# Fitting a nanobody to a patch of helices and loops

A surface that mixes oily side chains with charged ones poses a chemical problem: a binder must shield the first kind from water without leaving the second buried and unpaired. The helices and loops of this target, a DUF4355 domain-containing protein from Clostridiaceae, form such a surface.

Target sequence: MELKKEQYTKQEVQEMLKGLNKQVADLTVNLTTATEKAKEIDTLKKDNLNNSIKVEMLKNGLDESLFDLVVSDDLEGSKTKITKLMDLQKKQKIDNSYKPNEHKNDDAYSVAEKNKDVEGMLKSKFSKLFQ

Starting nanobody: QVKLEESGGGLVQAGGSLRLSCAASGRTLSNYYVGWFRQTPGKERELVAAIMPRNGLTHYADSVKGRFTISRDNAKSTVYLQMNSLKPEDTAVYYCAAKLDSGPPPYWGPGTQVTVSS

The predicted pose of the binder on its target:
Amino acid sequence: MELKKEQYTKQEVQEMLKGLNKQVADLTVNLTTATEKAKEIDTLKKDNLNNSIKVEMLKNGLDESLFDLVVSDDLEGSKTKITKLMDLQKKQKIDNSYKPNEHKNDDAYSVAEKNKDVEGMLKSKFSKLFQ
Amino acid sequence: QVKLEESGGGLVQAGGSLRLSCAASGRTLSNYYVGWFRQTPGKERELVAAIMPRNGLTHYADSVKGRFTISRDNAKSTVYLQMNSLKPEDTAVYYCAAKLDSGPPPYWGPGTQVTVSS
Repeated sequence: MELKKEQYTKQEVQEMLKGLNKQVADLTVNLTTATEKAKEIDTLKKDNLNNSIKVEMLKNGLDESLFDLVVSDDLEGSKTKITKLMDLQKKQKIDNSYKPNEHKNDDAYSVAEKNKDVEGMLKSKFSKLFQ
Repeated sequence: QVKLEESGGGLVQAGGSLRLSCAASGRTLSNYYVGWFRQTPGKERELVAAIMPRNGLTHYADSVKGRFTISRDNAKSTVYLQMNSLKPEDTAVYYCAAKLDSGPPPYWGPGTQVTVSS
């Protein structure tokens, strides 16, 4: 705010202060509104993420009860966990179709290493359920 | 209510095999998480193997991986534990348990004794 005169009446100063006080009040309301909108956006982002994870689970035929095993801070992290669960399910189906004297290749070792974290999550889920 | 009954236990020599059965009466186990537990005197009950409803994902304790296999036959309302390459350390009372994801506490069978001699 730039002063245009060297001297102002008391009434002129009071009007300038009233204008400034109104501007502060308006900015305070704008700040409150913006803060509330930011909270709503955070809630919507979380809901959108959770729904996107559930859609990815449904696309892969995973039961919704597995959601707590695949939740992550972003969709890509959750897709990685979903892929690990699908790889484990595929490995378990292959093992149930066992053929005597069949040799496994080096790819089976790589798959087993990638599934370590998911096996730990399954252990925790089963332990919780039966307590 | 679900009643569970284990069978197939007994005495077997080390290196031998047994198949345990967990049969449910009155209800199918198709929607249940089913687990096999074992307990020796003076120790806590240990999860040995478990199977999820519908998708059939399984979990095994490290001490039994590659030797034990859990399977489900929904038509017979029965869950099996195939135990191969048995060791004296596998000697215990084996219990089956069934649990829905939410709802009542687990249902437990009375247990069956497995004894593996040297």

All structures and binding effects here come from computation, and none has been measured. Each round makes replacements in the baseline, the best design so far. Numbering runs sequentially along each chain, without an antibody scheme.

## Around the target's Phe126 and Phe130

What happens when the nanobody takes Tyr33→Asp and Asp101→Pro, in its binding loops CDR1 and CDR3? The pair is predicted to be harmful, and the baseline stays. Tyr33 hydrogen-bonds to the target's Ser65 and lies against its Lys125, Phe126, Leu129 and Phe130, while Asp101 touches that serine and forms a salt bridge with the lysine. The variant cannot be placed reliably, but a carboxylate beside such oily residues is a plausible liability.

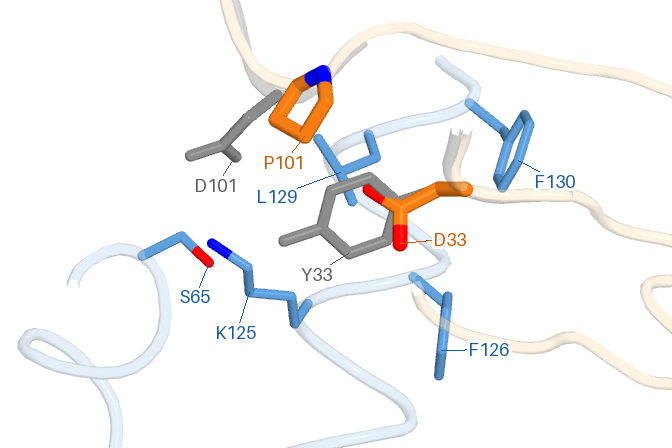
Tyr33→Asp and Asp101→Pro are overlaid on the baseline pose, with old side chains gray, new ones orange, and target Ser65, Lys125, Phe126, Leu129 and Phe130 blue. Dashes in these pictures mark polar contacts in a single prediction; a bond that most other predictions lack is treated as absent in the text.

How do larger aromatics in CDR2 fare, with Met52→Trp and His59→Tyr? They are predicted to be harmless but no real gain, so neither is kept. Trp52 retains methionine's contacts with target Leu66, Lys125 and Phe126, adding Leu69, Leu122 and a hydrogen bond to Ser65. Tyr59, like histidine, meets target Lys123 and Phe126, and also reaches Leu122. These gains may be offset by lost hydrogen bonds, from binder Tyr33 to target Ser65 and from binder Asn55 to target Gln89.

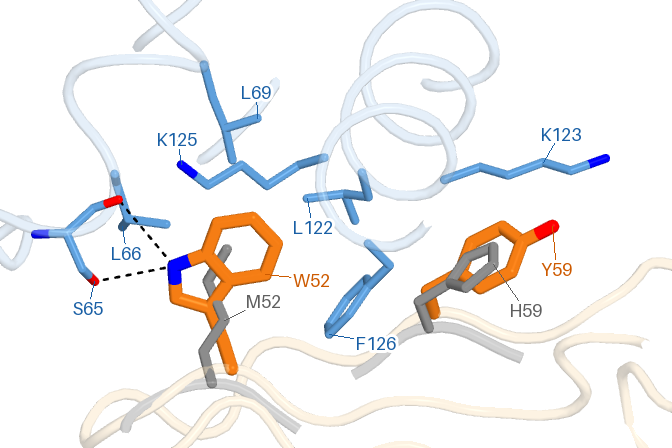
Met52→Trp and His59→Tyr appear with target Ser65, Leu66, Leu69, Leu122, Lys123, Lys125 and Phe126.

What about Ala50→Lys in CDR2 with Lys99→Arg in CDR3? The calculation strongly disfavors them, and they are dropped. In the baseline, Ala50 sits against target Phe126, and Lys99 rests on target Leu129 and Phe130. No dependable arrangement emerges for the variant. A long, charged lysine may not fit where a methyl group meets a ring, though the arginine could share the blame.

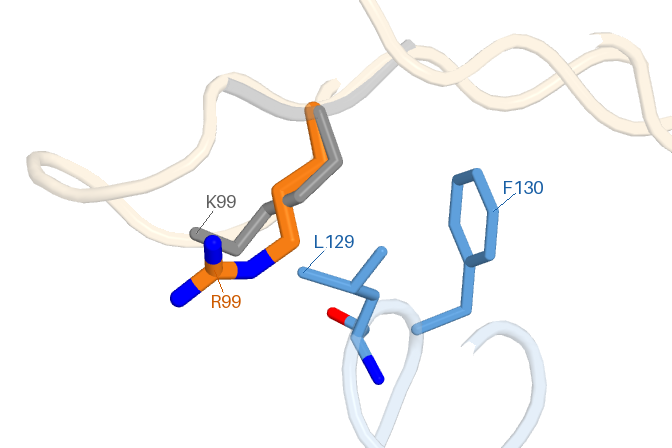
Lys99→Arg is overlaid on the baseline pose beside target Leu129 and Phe130.

## The target's Gln92 and Ser65

Does Thr58→Met, alone in CDR2, make a difference? It is predicted to be helpful and enters the baseline. Threonine makes both backbone and side-chain hydrogen bonds with target Gln92. Methionine keeps the backbone bond and lays its flexible, nonpolar chain along the glutamine, which may suit this spot better than a hydroxyl. Nearby, binder Met52 and Pro53 meet target Ser65 and binder Leu57 meets target Leu66, although the binder's Tyr33 and Asn55 lose their hydrogen bonds.

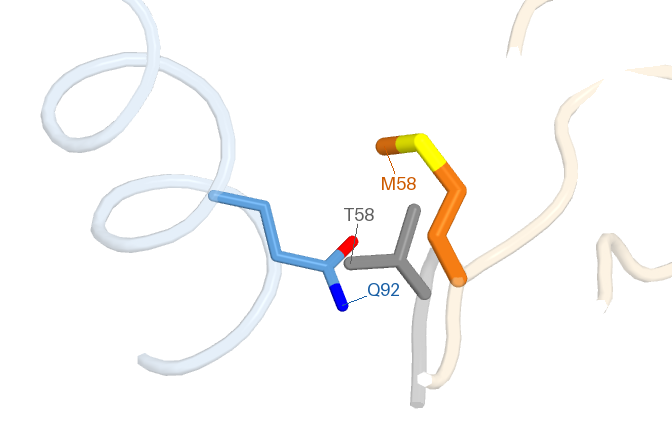
Thr58→Met is shown with target Gln92.

What comes of pairing Tyr33→Ala with Asp101→Pro? By the model, this design is more likely to bind, and both replacements carry forward. Ala33 only grazes the target's Phe126, Leu129 and Phe130, which tyrosine covered. Pro101 gives up the salt bridge to target Lys125 and rests on Ser65. Binder Met52 gains target Leu129, while the previous round's new contacts with Ser65 and Leu66 disappear.

The contacts do not readily explain the gain. Since Pro101 also appears in the first round, alanine probably suits position 33 better than aspartate, though the baselines differ too.

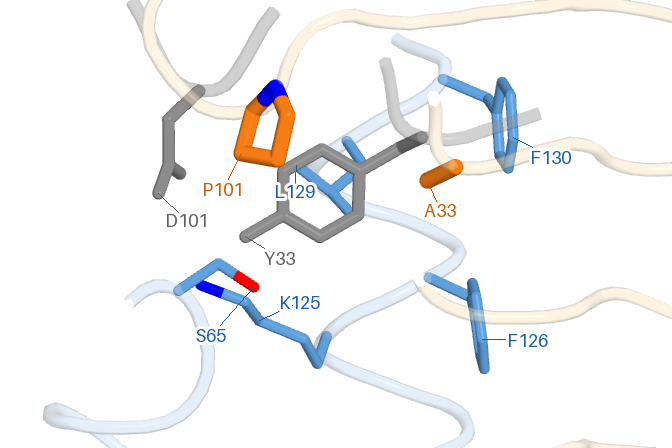
Tyr33→Ala and Asp101→Pro appear with target Ser65, Lys125, Phe126, Leu129 and Phe130.

## CDR2 and the helix bearing the target's Leu85

How does CDR2 respond to Asn55→Asp and Leu57→Tyr? The pair is predicted to be very harmful and is discarded. Asn55 only brushes the target's Gly61, Leu62, Asp63 and Gln89, whereas Leu57 nestles against its Leu85, Leu88 and Gln89. The variant's placement is uncertain, but the new aspartate may repel target Asp63, and tyrosine may be too bulky for leucine's place.

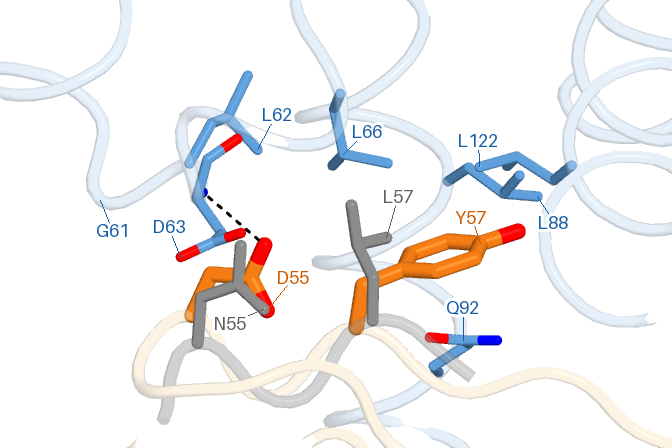
Asn55→Asp and Leu57→Tyr are shown near target Gly61, Leu62, Asp63, Leu66, Leu88, Gln92 and Leu122.

And Leu57→Ile, together with Pro106→Gln in CDR3? This combination is disfavored by the calculation, so the baseline holds. Ile57 keeps target Leu85 and Gln89 but exchanges Leu88 for Leu122. Gln106 touches target Phe130 as proline does and adds a hydrogen bond to its backbone, while binder Met52 loses target Leu129. Isoleucine branches closer to the backbone than leucine and may fit less well, but this round cannot separate the replacements.

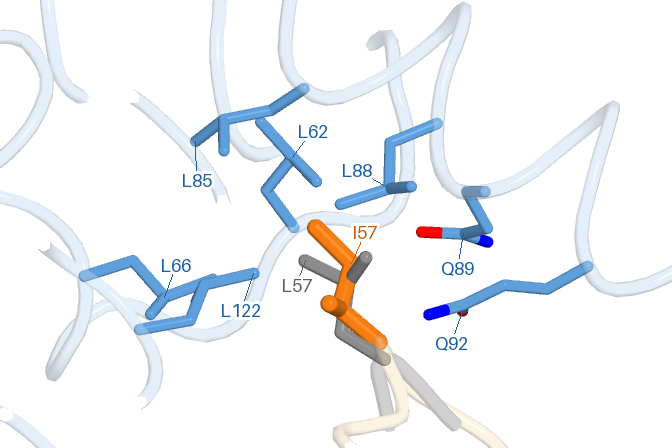
Leu57→Ile appears among target Leu62, Leu66, Leu85, Leu88, Gln89, Gln92 and Leu122.

What do Arg54→Thr and Leu57→Gln do in CDR2? They make the nanobody much less likely to bind, by the model, and are set aside. No trustworthy complex results. Threonine cannot reproduce arginine's salt bridge with target Asp63, and glutamine brings a polar amide to where leucine meets target Leu85 and Leu88. Either could be costly.

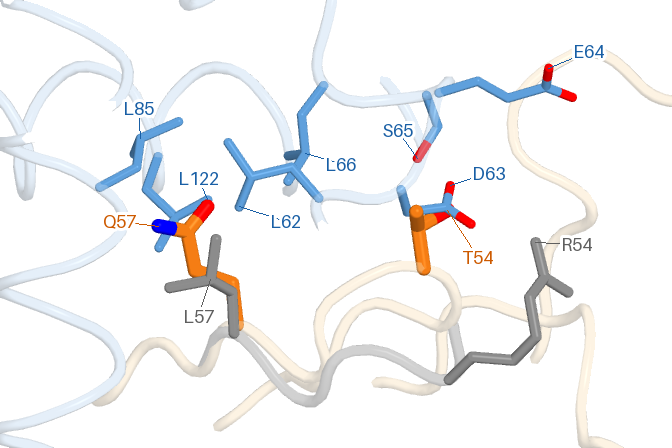
Arg54→Thr and Leu57→Gln are overlaid on the baseline pose near target Leu62, Asp63, Glu64, Leu85 and Leu122.

## From the target's Phe130 to its Asp63 loop

Does an added methyl group in CDR1, Gly35→Ala, matter? It is predicted to be harmless, with no clear benefit, and glycine stays. Gly35 scarcely reaches target Phe130, whereas Ala35 presses against it, as binder Ala33 now does too. Added contact need not mean a better design.

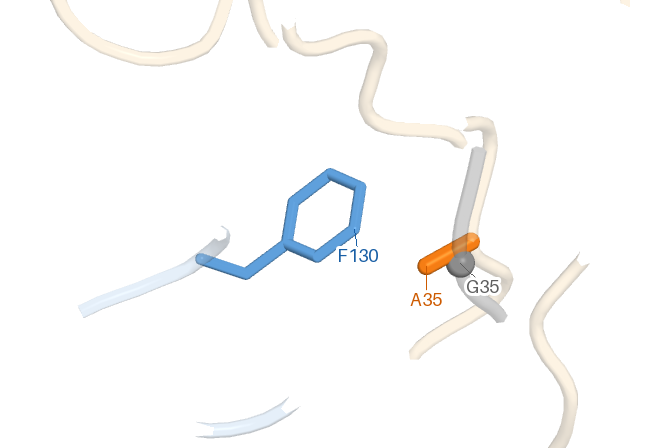
Gly35→Ala is shown beside target Phe130.

What follows from Met58→Leu and His59→Arg in CDR2? The pair is strongly disfavored by the calculation and is not kept. Leu58 preserves the backbone hydrogen bond and packing with target Gln92 but loses methionine's reach to Asn96. Arg59 still lies against target Lys123 and Phe126, but it brings a positive charge close to that lysine. Repulsion is a likely contributor, consistent with neutral tyrosine being tolerated here earlier.

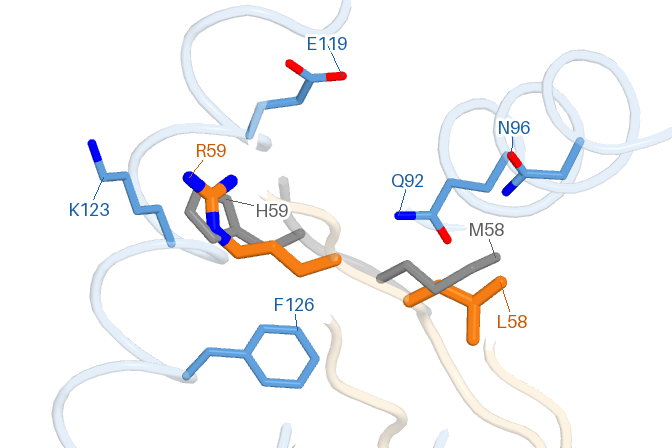
Met58→Leu and His59→Arg appear with target Gln92, Asn96, Glu119, Lys123 and Phe126.

How does Asn55→Ser in CDR2 fare alongside Pro106→Gln in CDR3? The calculation favors the pair, and both join the baseline. Where asparagine merely skims the target, Ser55 settles against its Leu62, makes backbone hydrogen bonds with Asp63 and Gln89, and adds a side-chain bond to Asp63. Binder Arg54 gains a backbone bond to that aspartate, and binder Met52 shifts onto it from target Lys125. Gln106 again supplements proline's contact with a bond to the backbone of target Phe130.

The small serine may let CDR2 sit closer. It looks like the larger contributor, since Gln106 also appears in a disfavored design, but neither is tested alone.

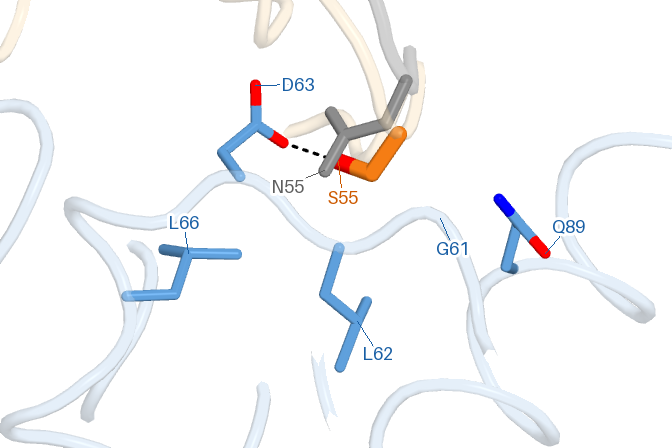
Asn55→Ser is shown with target Gly61, Leu62, Asp63, Leu66 and Gln89.

## Along the nanobody's CDR2

What is the effect of His59→Glu with Ala98→Thr in CDR3? It is predicted to be very harmful, leaving the baseline unchanged. His59 lies against target Lys123 and Phe126, while Ala98 hardly meets target Phe130, and the variant yields no reliable structure for comparison. Glutamate might seem a natural partner for the lysine, but it would also sit by an aromatic ring and near target Glu119. The branched threonine could separately disturb the base of CDR3.

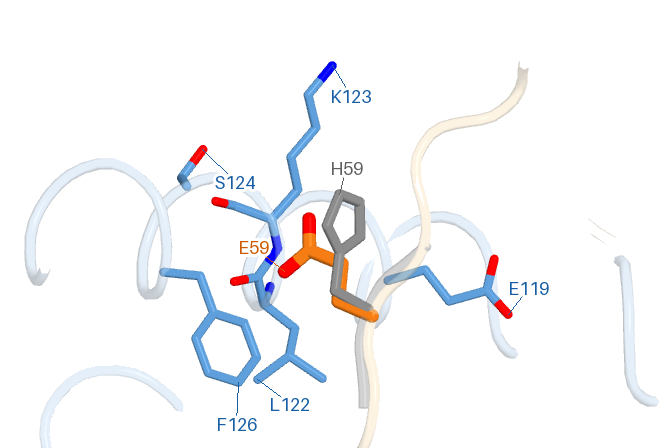
His59→Glu is overlaid on the baseline pose near target Glu119, Leu122, Lys123, Ser124 and Phe126.

Where do Ser55→Ile and Leu57→Ile lead? By the model, this variant is less likely to bind, and it is dropped. Ile55 touches target Gly61, Leu62, Met86 and Gln89 and keeps the backbone bond to Gln89. However, the hydrogen bonds to target Asp63 vanish, including the one from binder Arg54. Ile57 again loses target Leu88, this time gaining Leu62. The extra oily contact apparently fails to repay these losses.

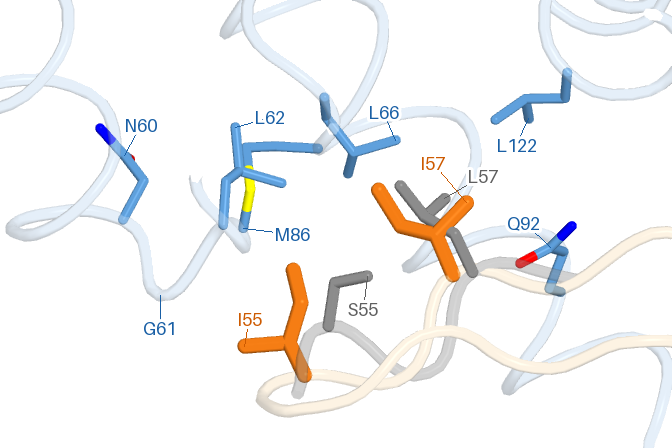
Ser55→Ile and Leu57→Ile appear near target Gly61, Leu62, Leu66, Met86, Gln92 and Leu122.

What about Leu57→Arg combined with Met58→Leu? The calculation disfavors this heavily, and neither is adopted. Leu57 is surrounded by target Leu85, Leu88, Gln89 and Leu122, and Met58 lies along target Gln92 and Asn96. The variant cannot be positioned with confidence. Burying a charge among leucines is probably expensive, although Leu58 also features in another strongly disfavored pair.

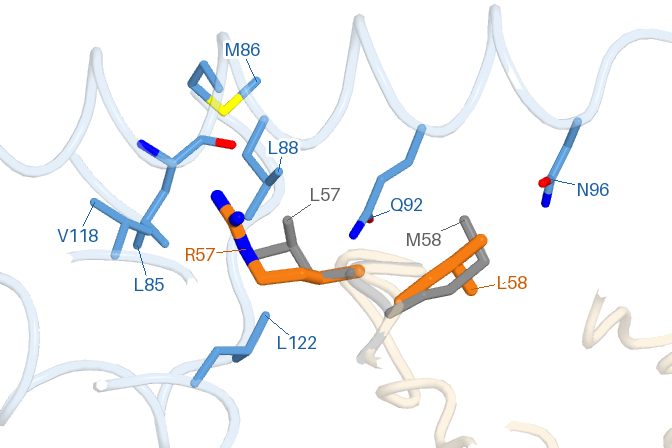
Leu57→Arg and Met58→Leu are overlaid on the baseline pose near target Leu85, Leu88, Gln92, Asn96 and Leu122.

How do Ala33→Ser in CDR1 and Gly56→Phe in CDR2 turn out? Together they are predicted to be very harmful, and the baseline stands. Ser33, like alanine, only grazes target Phe126, Leu129 and Phe130. Gly56 has just a glancing contact with target Gln92, whereas Phe56 reaches Leu62, Leu66 and Gln89. Target Asp63 loses its packing with binder Met52 and Pro53 and its backbone bond with binder Arg54, though that arginine regains its salt bridge and the methionine returns to target Lys125. Glycine may permit a loop shape that phenylalanine distorts.

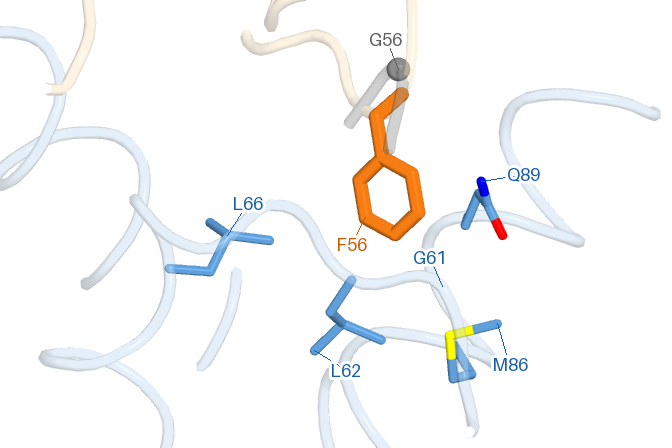
Gly56→Phe is shown with target Gly61, Leu62, Leu66, Met86 and Gln89.

## The whole interface

The best design carries Tyr33→Ala, Asn55→Ser, Thr58→Met, Asp101→Pro and Pro106→Gln. By the model, it is far more likely to bind than the starting nanobody, and its interface is predicted with confidence.

Final sequence: QVKLEESGGGLVQAGGSLRLSCAASGRTLSNYAVGWFRQTPGKERELVAAIMPRSGLMHYADSVKGRFTISRDNAKSTVYLQMNSLKPEDTAVYYCAAKLPSGPPQYWGPGTQVTVSS

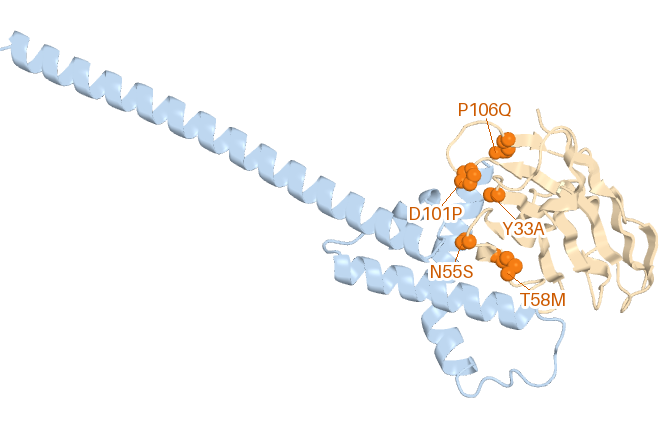
The final complex shows the target in pale blue and the binder in pale orange, with side chains that differ from the start as orange spheres.

The predictions favor an interface carried largely by the binder's CDR2. They prefer leucine at 57 among the target's leucines, methionine at 58 along its Gln92 and Asn96, and a small hydrogen-bonding serine at 55 facing its Asp63, flanked by binder Arg54 and Gly56. At binder position 59, a neutral ring suits target Lys123 and Phe126.

The target's Phe126 and Phe130 are covered by the binder's nonpolar Phe37, Leu47, Ala50, Met52 and Ala97, helped by Lys99 and the hydrogen-bonding Gln106. Alanine suffices at binder position 33 when paired with Pro101, and framework Lys65 supplies a salt bridge to target Glu119.

The predictions argue against acids at binder positions 33 and 55, lysine at 50, bulk at 56, either charge at 59, and every tested alternative to Leu57. These warnings all come from paired replacements, so the blame on any single residue remains an inference.